Researcher: Let's put the two chains down first, target before binder.
Target, the bacterial DUF5615 domain-containing protein: MRLSADIGISQTTVIWLNEQRFDAIHVRDSKMHRASDTEIIRKAKKEKRIVLTCDLDFGDIVSASGEKCPSVIILRLENETPSNVNSRLKQVLKESSEDLKKGAIISVEETRHRVRPLPL
Starting binder, a 74-residue minibinder: MKFRDYFKNAKELIKGYSPYQIEILQAAVILYLQSELGIDIEPDDDFDLSEEELKKLIEKAKKKYRSFFRRIFQ

Folding the sequences together gives this model.
Amino acid sequence: MRLSADIGISQTTVIWLNEQRFDAIHVRDSKMHRASDTEIIRKAKKEKRIVLTCDLDFGDIVSASGEKCPSVIILRLENETPSNVNSRLKQVLKESSEDLKKGAIISVEETRHRVRPLPL
Amino acid sequence: MKFRDYFKNAKELIKGYSPYQIEILQAAVILYLQSELGIDIEPDDDFDLSEEELKKLIEKAKKKYRSFFRRIFQ
């Protein structure tokens, strides 16, 4: 799977994702560091990348579009350390890979994640 | 001393890196500490390092994550 990490995602997590054999980029690496949420979503759709973010607005934008892509993973964690983020992502990517391939918005909480199939 | 301050003060080890590259280097060392040594650290945490220890951590992180560094630092 391929991912685009929004500005609120640590570079430690991006490096970790690449070590797990995912193709992950950070928006700063792709010259998107000042891009609007809409521009980030459009590029992620074009490149078939999952958007990884802490910003609920990405879910709203994709929901309003009526489209099945891109999938969005929204982190809603109290413990935002890279160690905890990576642990939760490992579980989400393992358990919900098919949902992410089909199009979904996934909200990630401390002990569970919620899958909302797209289109909404 | 704050973990991030080592990456500001170690001028010989970071010479020639842009501010963004220093951020990547710090992130890689954080990941190395967590994944290989089981040490969870954030940039704002106090952490005791000698200059020699910092140099070895940087070298180990660059080696372990070489493919990523090649993509970003080319």
Where on the target does the binder sit?

Modeller: Mostly on the target helix running from Gln11 to Glu19. Around it lie the strand at Asp23 to His26, the helix start at Arg28 and Asp29, and the stretch from Glu80 to Asn86. The binder covers this with its second and third helices and the loop between them. All of it is computed, not measured: a model predicts each complex, and a variant is judged by how its predicted interface compares with the template's.

Researcher: Begin with E23A plus A27K, both on the binder's helix 2. In the template, Glu23 forms a salt bridge with target Arg28, while Ala27 packs against Gln11 and Thr12 and makes a backbone hydrogen bond to Thr12. Were the binder to carry both mutations, how would it fare?

Modeller: Likely worse than the template, which stays as it is. The model can't place this variant with confidence, so there are no new contacts to read. One likely factor is that alanine has no charge to offer Arg28. The pair doesn't show how much the lysine matters.

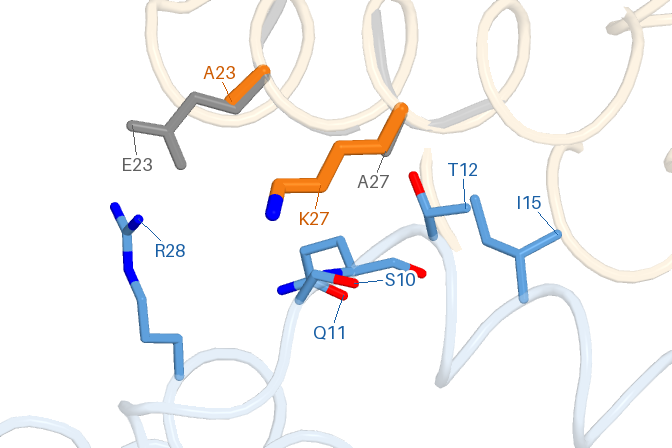
E23A and A27K near target residues Gln11, Thr12 and Arg28, with the old side chains in gray, the new ones in orange and the target in blue. The close-ups each come from a single predicted structure, whose polar contacts are dashed; some don't hold up in repeat predictions, and the text doesn't count them.

Researcher: Next, E42Q with Y65W. Glu42, in the loop, packs on the target's Thr81, and Tyr65, on helix 3, packs on Ile15 and Glu19. Does this pair confer improved recognition?

Modeller: No, recognition is predicted to worsen, and the template is kept. The predicted pose is too uncertain to say what Gln42 or Trp65 would touch. Tryptophan is still aromatic but larger than tyrosine, so a poorer fit beside Ile15 is possible, though the glutamine could share the blame.

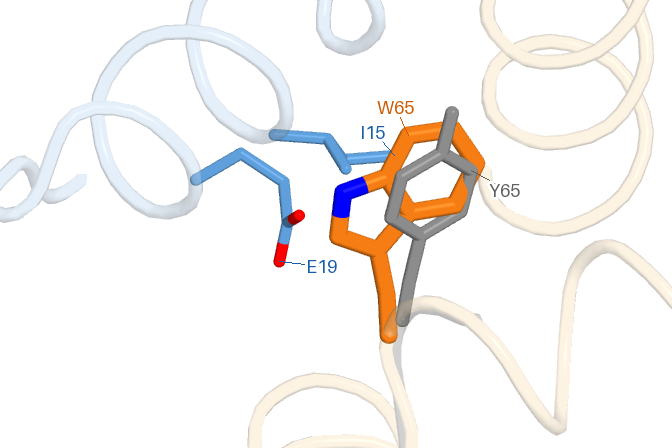
Y65W beside target residues Ile15 and Glu19.

Researcher: Now A27D and Q34A, both on helix 2. Ala27 has the contacts with Gln11 and Thr12 we described, and Gln34 packs on the target's Ser83. Gain, loss or neutral?

Modeller: A predicted loss, so neither mutation is carried forward. No trustworthy placement emerges for Asp27 or Ala34. My inference is that a bulkier, charged side chain suits the close contact at position 27 poorly, while alanine gives Ser83 less to pack against.

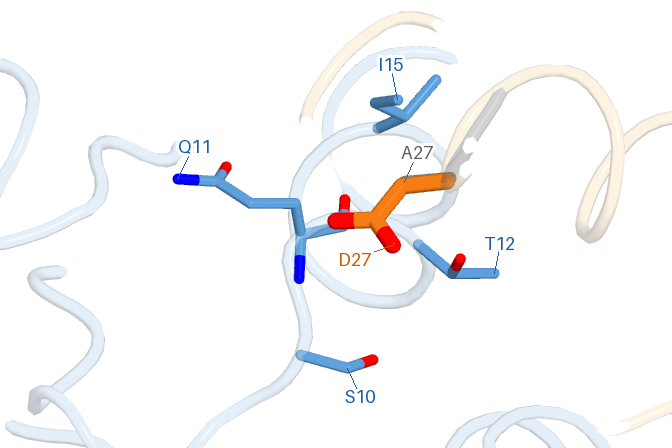
A27D near target residues Gln11, Thr12 and Ile15.

Researcher: Take helix 3: Y65F with R71Q. Tyr65 packs on Ile15 and Glu19. Arg71 hydrogen-bonds to Asn18 and to the backbone of Ala24, and forms a salt bridge with Asp23. How would that variant compare?

Modeller: Likely worse than the template, which stands. The contacts of the new residues can't be read reliably. Glutamine is polar but uncharged, so it can't replace the salt bridge to Asp23, which probably counts against it. Y65F removes only a hydroxyl, and its share is unknown.

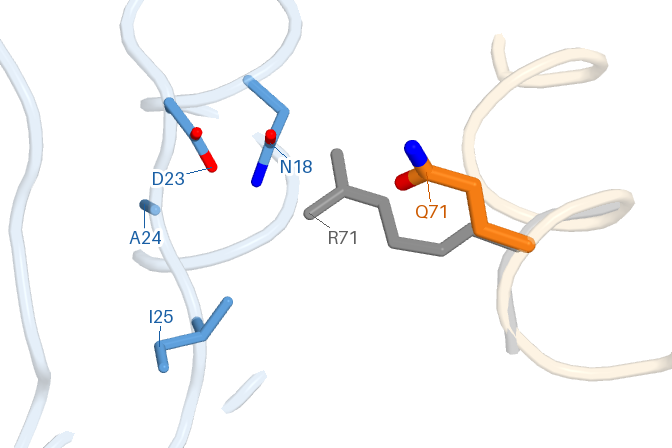
R71Q near target residues Asn18, Asp23 and Ala24.

Researcher: What about E42W alone? Glu42 packs on Thr81. Does the mutation improve recognition?

Modeller: No; recognition is predicted to be about the same, and the template keeps its glutamate. Here the pose is readable: Trp42 packs on Glu80, Thr81 and Pro82. The larger aromatic side chain reaches more of the target, yet the contacts don't explain why that brings no predicted benefit.

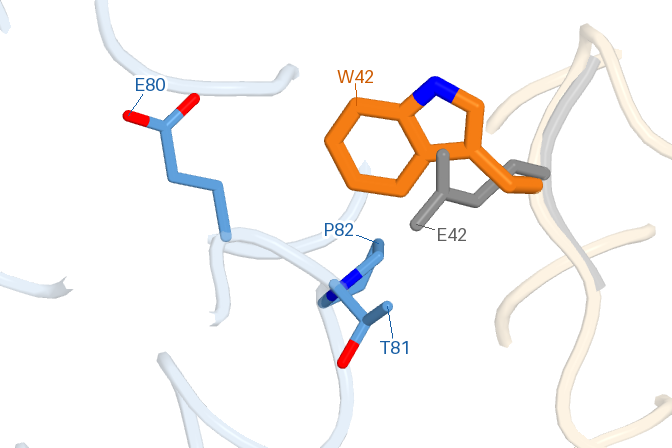
E42W beside target residues Glu80, Thr81 and Pro82.

Researcher: Back to helix 2 with A27Q and L31F. Ala27 sits on Gln11 and Thr12, and Leu31 packs on Thr12, Ile15 and Trp16. How would you label it?

Modeller: Loss, by prediction, with the template unchanged. The model leaves the position of both new side chains in doubt. Each is larger than the one it replaces, so crowding against the target helix is a reasonable guess, but the pair can't say at which position.

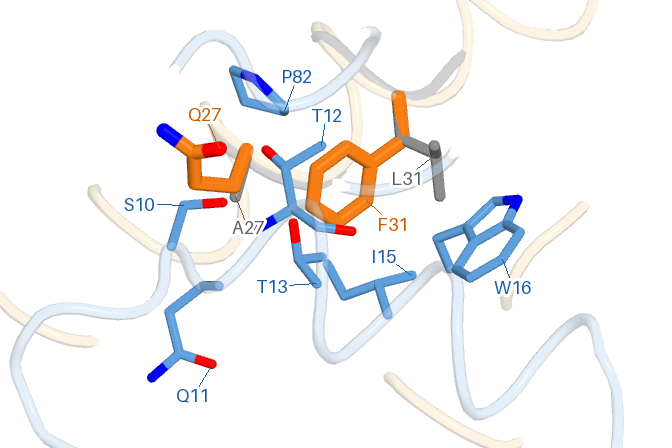
L31F and A27Q near target residues Gln11, Thr12, Ile15 and Trp16.

Researcher: Consider Y20S and Q34E. Tyr20, on helix 2, hydrogen-bonds to Gln11 and Asp29 and packs on Arg28 and Asp29. Gln34 packs on Ser83. Better or worse than the template?

Modeller: Likely worse, so the template carries on. Nothing dependable can be said about the new contacts. Serine keeps a hydroxyl but loses the aromatic ring, which probably costs packing on Arg28 and Asp29. The effect of Q34E isn't separated out.

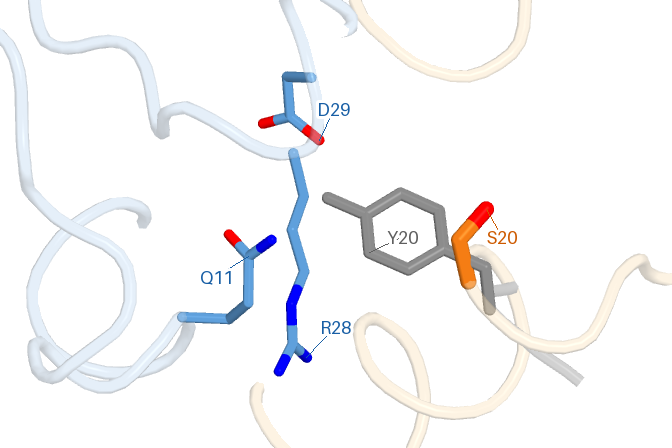
Y20S near target residues Gln11, Arg28 and Asp29.

Researcher: Then D40K with R71F. Asp40, in the loop, only grazes Ser83, while Arg71 has its bonds to Asn18, Asp23 and the Ala24 backbone. Is recognition improved?

Modeller: No, the prediction is that it worsens, and both mutations are dropped. The pose isn't firm enough to assign contacts. Phenylalanine can neither hydrogen-bond through its side chain nor pair with Asp23's charge, a likely reason for at least part of the drop.

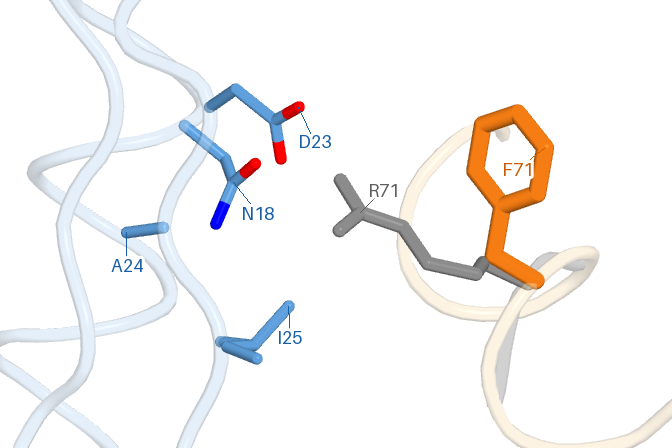
R71F near target residues Asn18, Asp23 and Ala24.

Researcher: And Y20L with R71H? Tyr20 touches Gln11, Arg28 and Asp29; Arg71 touches Asn18, Asp23 and Ala24. Gain, loss or neutral?

Modeller: A predicted loss; the template is retained. The model doesn't commit to a placement for either residue. Leucine is greasy and has no hydroxyl, so it can't keep tyrosine's hydrogen bonds. Histidine is smaller than arginine and less reliably charged. Either could contribute.

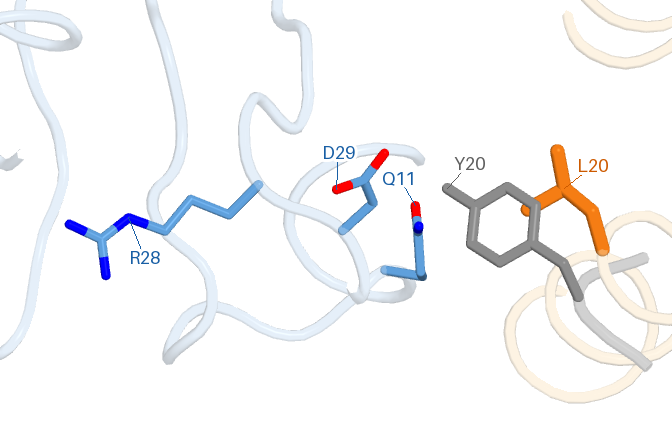
Y20L near target residues Gln11, Arg28 and Asp29.

Researcher: Try I24A and A27D. On helix 2, Ile24 packs on Gln11, one turn before Ala27 with its contacts to Gln11 and Thr12. Where does that leave the binder against the template?

Modeller: Likely behind it, so the template remains. The new contacts are unresolved. Alanine offers less surface to Gln11 than isoleucine does, and aspartate brings charge and bulk to position 27. Both plausibly hurt, in unknown proportion.

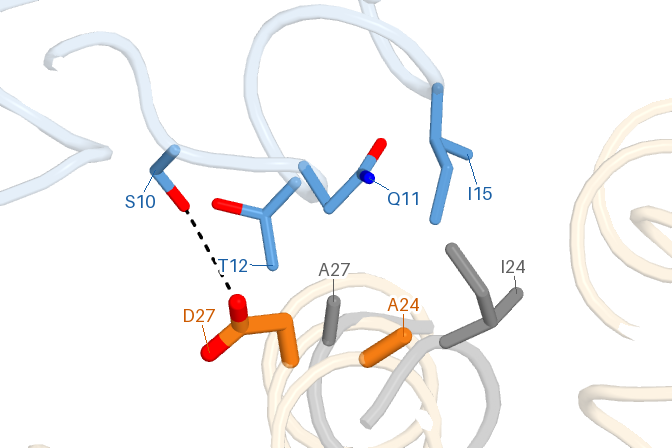
A27D and I24A near target residues Gln11, Thr12 and Ile15.

Researcher: Now Y20H and Q34M. Tyr20 bonds to Gln11 and Asp29 and packs on Arg28 and Asp29; Gln34 packs on Ser83. Does this pair help recognition?

Modeller: No, recognition is expected to worsen, and the template holds. There is no reliable view of the new side chains. Histidine is aromatic and polar but smaller than tyrosine, so it may not cover the same ground. Methionine also swaps a polar group for a greasy one near Ser83.

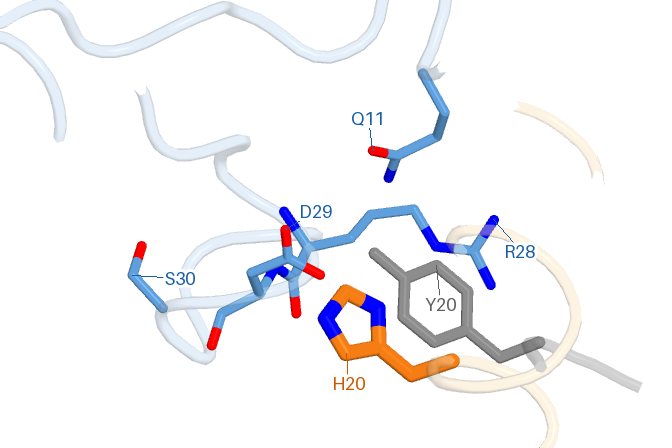
Y20H near target residues Gln11, Arg28 and Asp29.

Researcher: A27G alone, then. Ala27 packs on Gln11 and Thr12, and its backbone hydrogen-bonds to Thr12. What label does this variant get?

Modeller: Gain, and a large one by prediction. A27G is carried forward into a new template. Gly27 gives up the packing but keeps the backbone hydrogen bond to Thr12. Elsewhere, Glu23 gains a hydrogen bond and packing on Gln11, while Tyr20 loses its hydrogen bond to Gln11 and Arg71 its salt bridge with Asp23. A likely reason is that removing the side chain relieves a tight spot, which also fits the poor showing of the larger residues tried here.

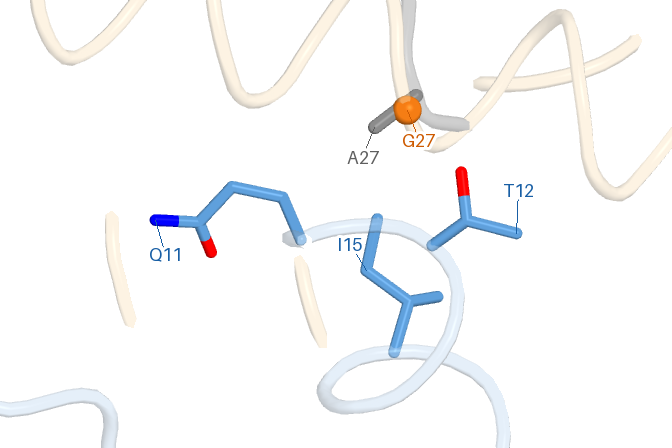
A27G near target residues Gln11, Thr12 and Ile15.

Researcher: On that new template, take Y20E and L31R. Tyr20 now packs on Arg28 and Asp29 and hydrogen-bonds to Asp29, and Leu31 packs on Thr12, Ile15 and Trp16. How would it fare?

Modeller: Likely far worse than the template, which is kept. The model loses any clear picture of these contacts. Two charge problems are plausible: glutamate would sit near Asp29, which is also negative, and arginine would place a charge against the largely greasy patch of Ile15 and Trp16.

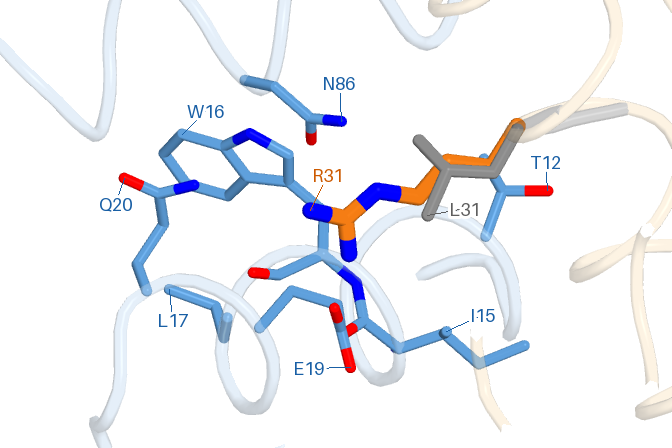
L31R near target residues Thr12, Ile15 and Trp16.

Researcher: What of S35Q, on helix 2, with D45S, in the loop? Neither Ser35 nor Asp45 holds a steady contact with the target. Can they improve recognition?

Modeller: Yes, recognition is predicted to improve, and both mutations join the template. Gln35 just brushes Trp16, and Ser45 still touches nothing steadily. Glu42 now lies close to Glu80, a like charge that should not help. The contacts don't explain the gain, and the pair doesn't show which mutation matters.

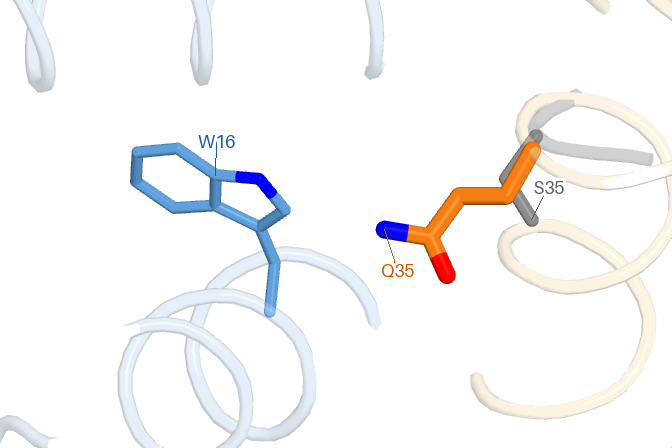
S35Q beside target residue Trp16.

Researcher: Another conservative pair: I14L, in a loop, and I72V, on helix 3. Ile14 has no steady target contact, and Ile72 only skims Asp29. Gain, loss or neutral?

Modeller: A predicted gain, so both are carried forward. Leu14 and Val72 touch the target no more than their predecessors did. The one new contact is at Asp40, which gains a hydrogen bond to Thr81. How these small greasy swaps would bring that about isn't clear from the contacts.

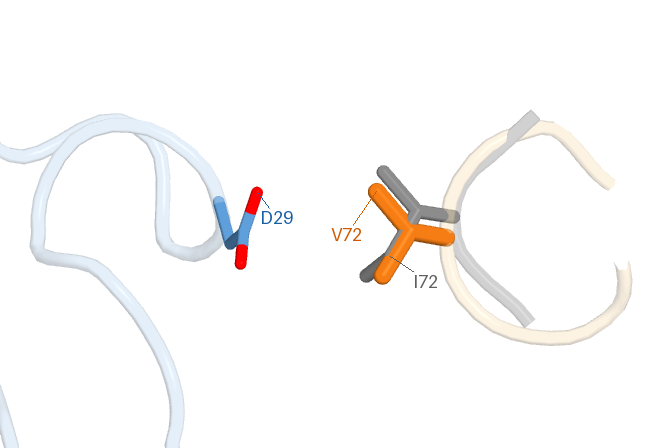
I72V beside target residue Asp29.

Researcher: With that template, D40N and I41K in the loop. Asp40 hydrogen-bonds to Thr81 and Ser83 and packs on Thr81, and Ile41 lightly meets Pro82. Better or worse?

Modeller: Likely far worse, and the template is unchanged. Neither Asn40 nor Lys41 keeps a steady contact. Glu23 also loses its hydrogen bond to Gln11, and Ile30 its packing on Thr12. Asparagine is polar but lacks aspartate's charge, and lysine puts a charge where a greasy residue met proline; either may be to blame.

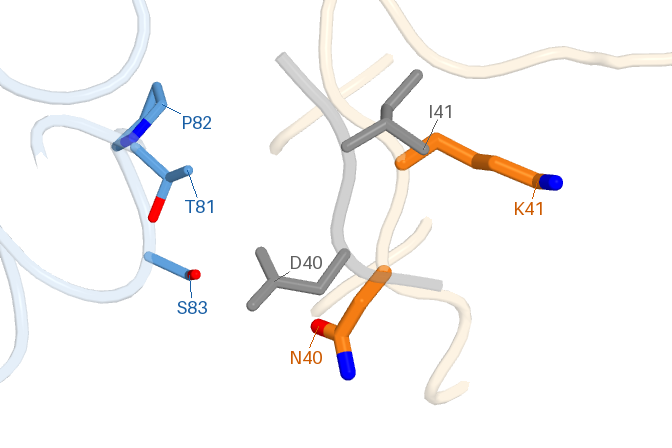
D40N and I41K near target residues Thr81, Pro82 and Ser83.

Researcher: L31E and E42D next. Leu31 packs on Thr12, Ile15 and Trp16. Glu42 packs on Glu80 and Thr81, with its charge near that of Glu80. Does recognition improve?

Modeller: No, it is predicted to worsen by a wide margin, and neither mutation is kept. The new contacts can't be trusted. A negative charge in place of leucine, facing Ile15 and Trp16, is the likelier problem, though E42D isn't cleared.

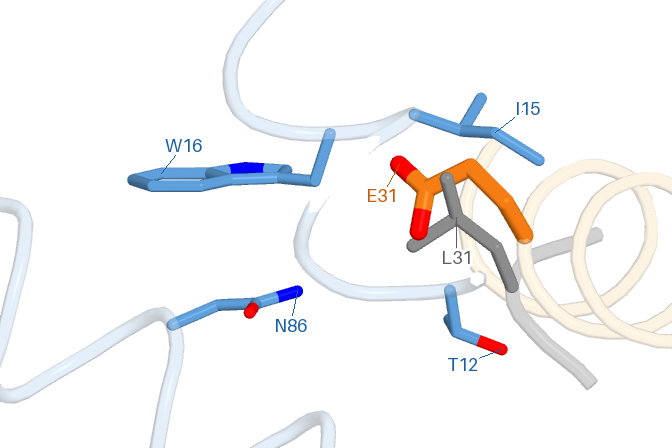
L31E near target residues Thr12, Ile15 and Trp16.

Researcher: And Y20H with L31Y? Tyr20 packs on Arg28 and Asp29 and hydrogen-bonds to Asp29; Leu31 packs on Thr12, Ile15 and Trp16. How would you label it?

Modeller: Loss, a large one by prediction, and the template stays. The model gives no settled pose. Tyrosine is bulkier and more polar than leucine, which may suit that patch poorly, and the histidine may add to the harm.

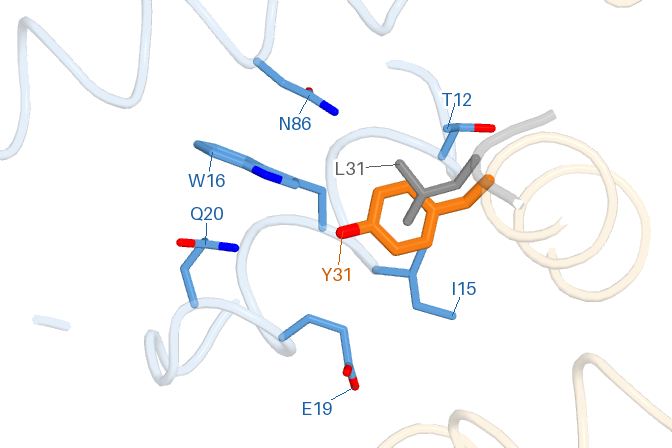
L31Y near target residues Thr12, Ile15 and Trp16.

Researcher: So which design comes out best?

Modeller: The template that carries A27G, S35Q, D45S, I14L and I72V. It is predicted to be far better than the starting binder, and its modelled interface is confident.
Best design: MKFRDYFKNAKELLKGYSPYQIEILQGAVILYLQQELGIDIEPDSDFDLSEEELKKLIEKAKKKYRSFFRRVFQ

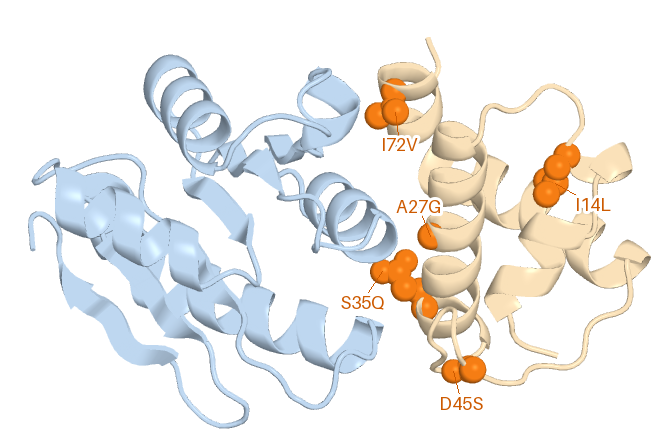
The whole final complex, with the target in pale blue, the binder in pale orange and the side chains that differ from the start as orange spheres.

Researcher: What does this target want from a binder, then?

Modeller: The predictions favor a close fit on the target helix. The clearest lesson is at position 27: glycine, tested alone, brings a large predicted gain, while lysine, aspartate and glutamine all appear in losing pairs. Keep that spot as small as possible. At 31, they favor leucine against Thr12, Ile15 and Trp16; phenylalanine, tyrosine, arginine and glutamate all fare poorly, though always with a partner mutation.

Researcher: And the polar positions?

Modeller: Tyr20 looks worth keeping for its ring and its hydrogen bond by Arg28 and Asp29; serine, leucine, histidine and glutamate all sit in losing pairs. Arg71 looks similar, since glutamine, phenylalanine and histidine do no better, and in the final design it still bonds to Asn18. Glu23 suits Arg28 and Gln11, and Asp40 suits Thr81 and Ser83. The evidence for all of these comes from paired mutations, so it is suggestive only.

Researcher: Where is there freedom, and what should a designer avoid?

Modeller: Position 42 accepts tryptophan with no predicted change. Tyr65, Ile24 and Gln34 are best left alone for now, as their replacements were only seen in losing pairs, and Phe68, which packs on Val14, Ile15 and Asn18, was never varied. Avoid bulk at 27, charge at 31 and an acidic residue near Asp29. Residues away from the contacts deserve attention too: two such pairs brought predicted gains that the interface alone doesn't explain.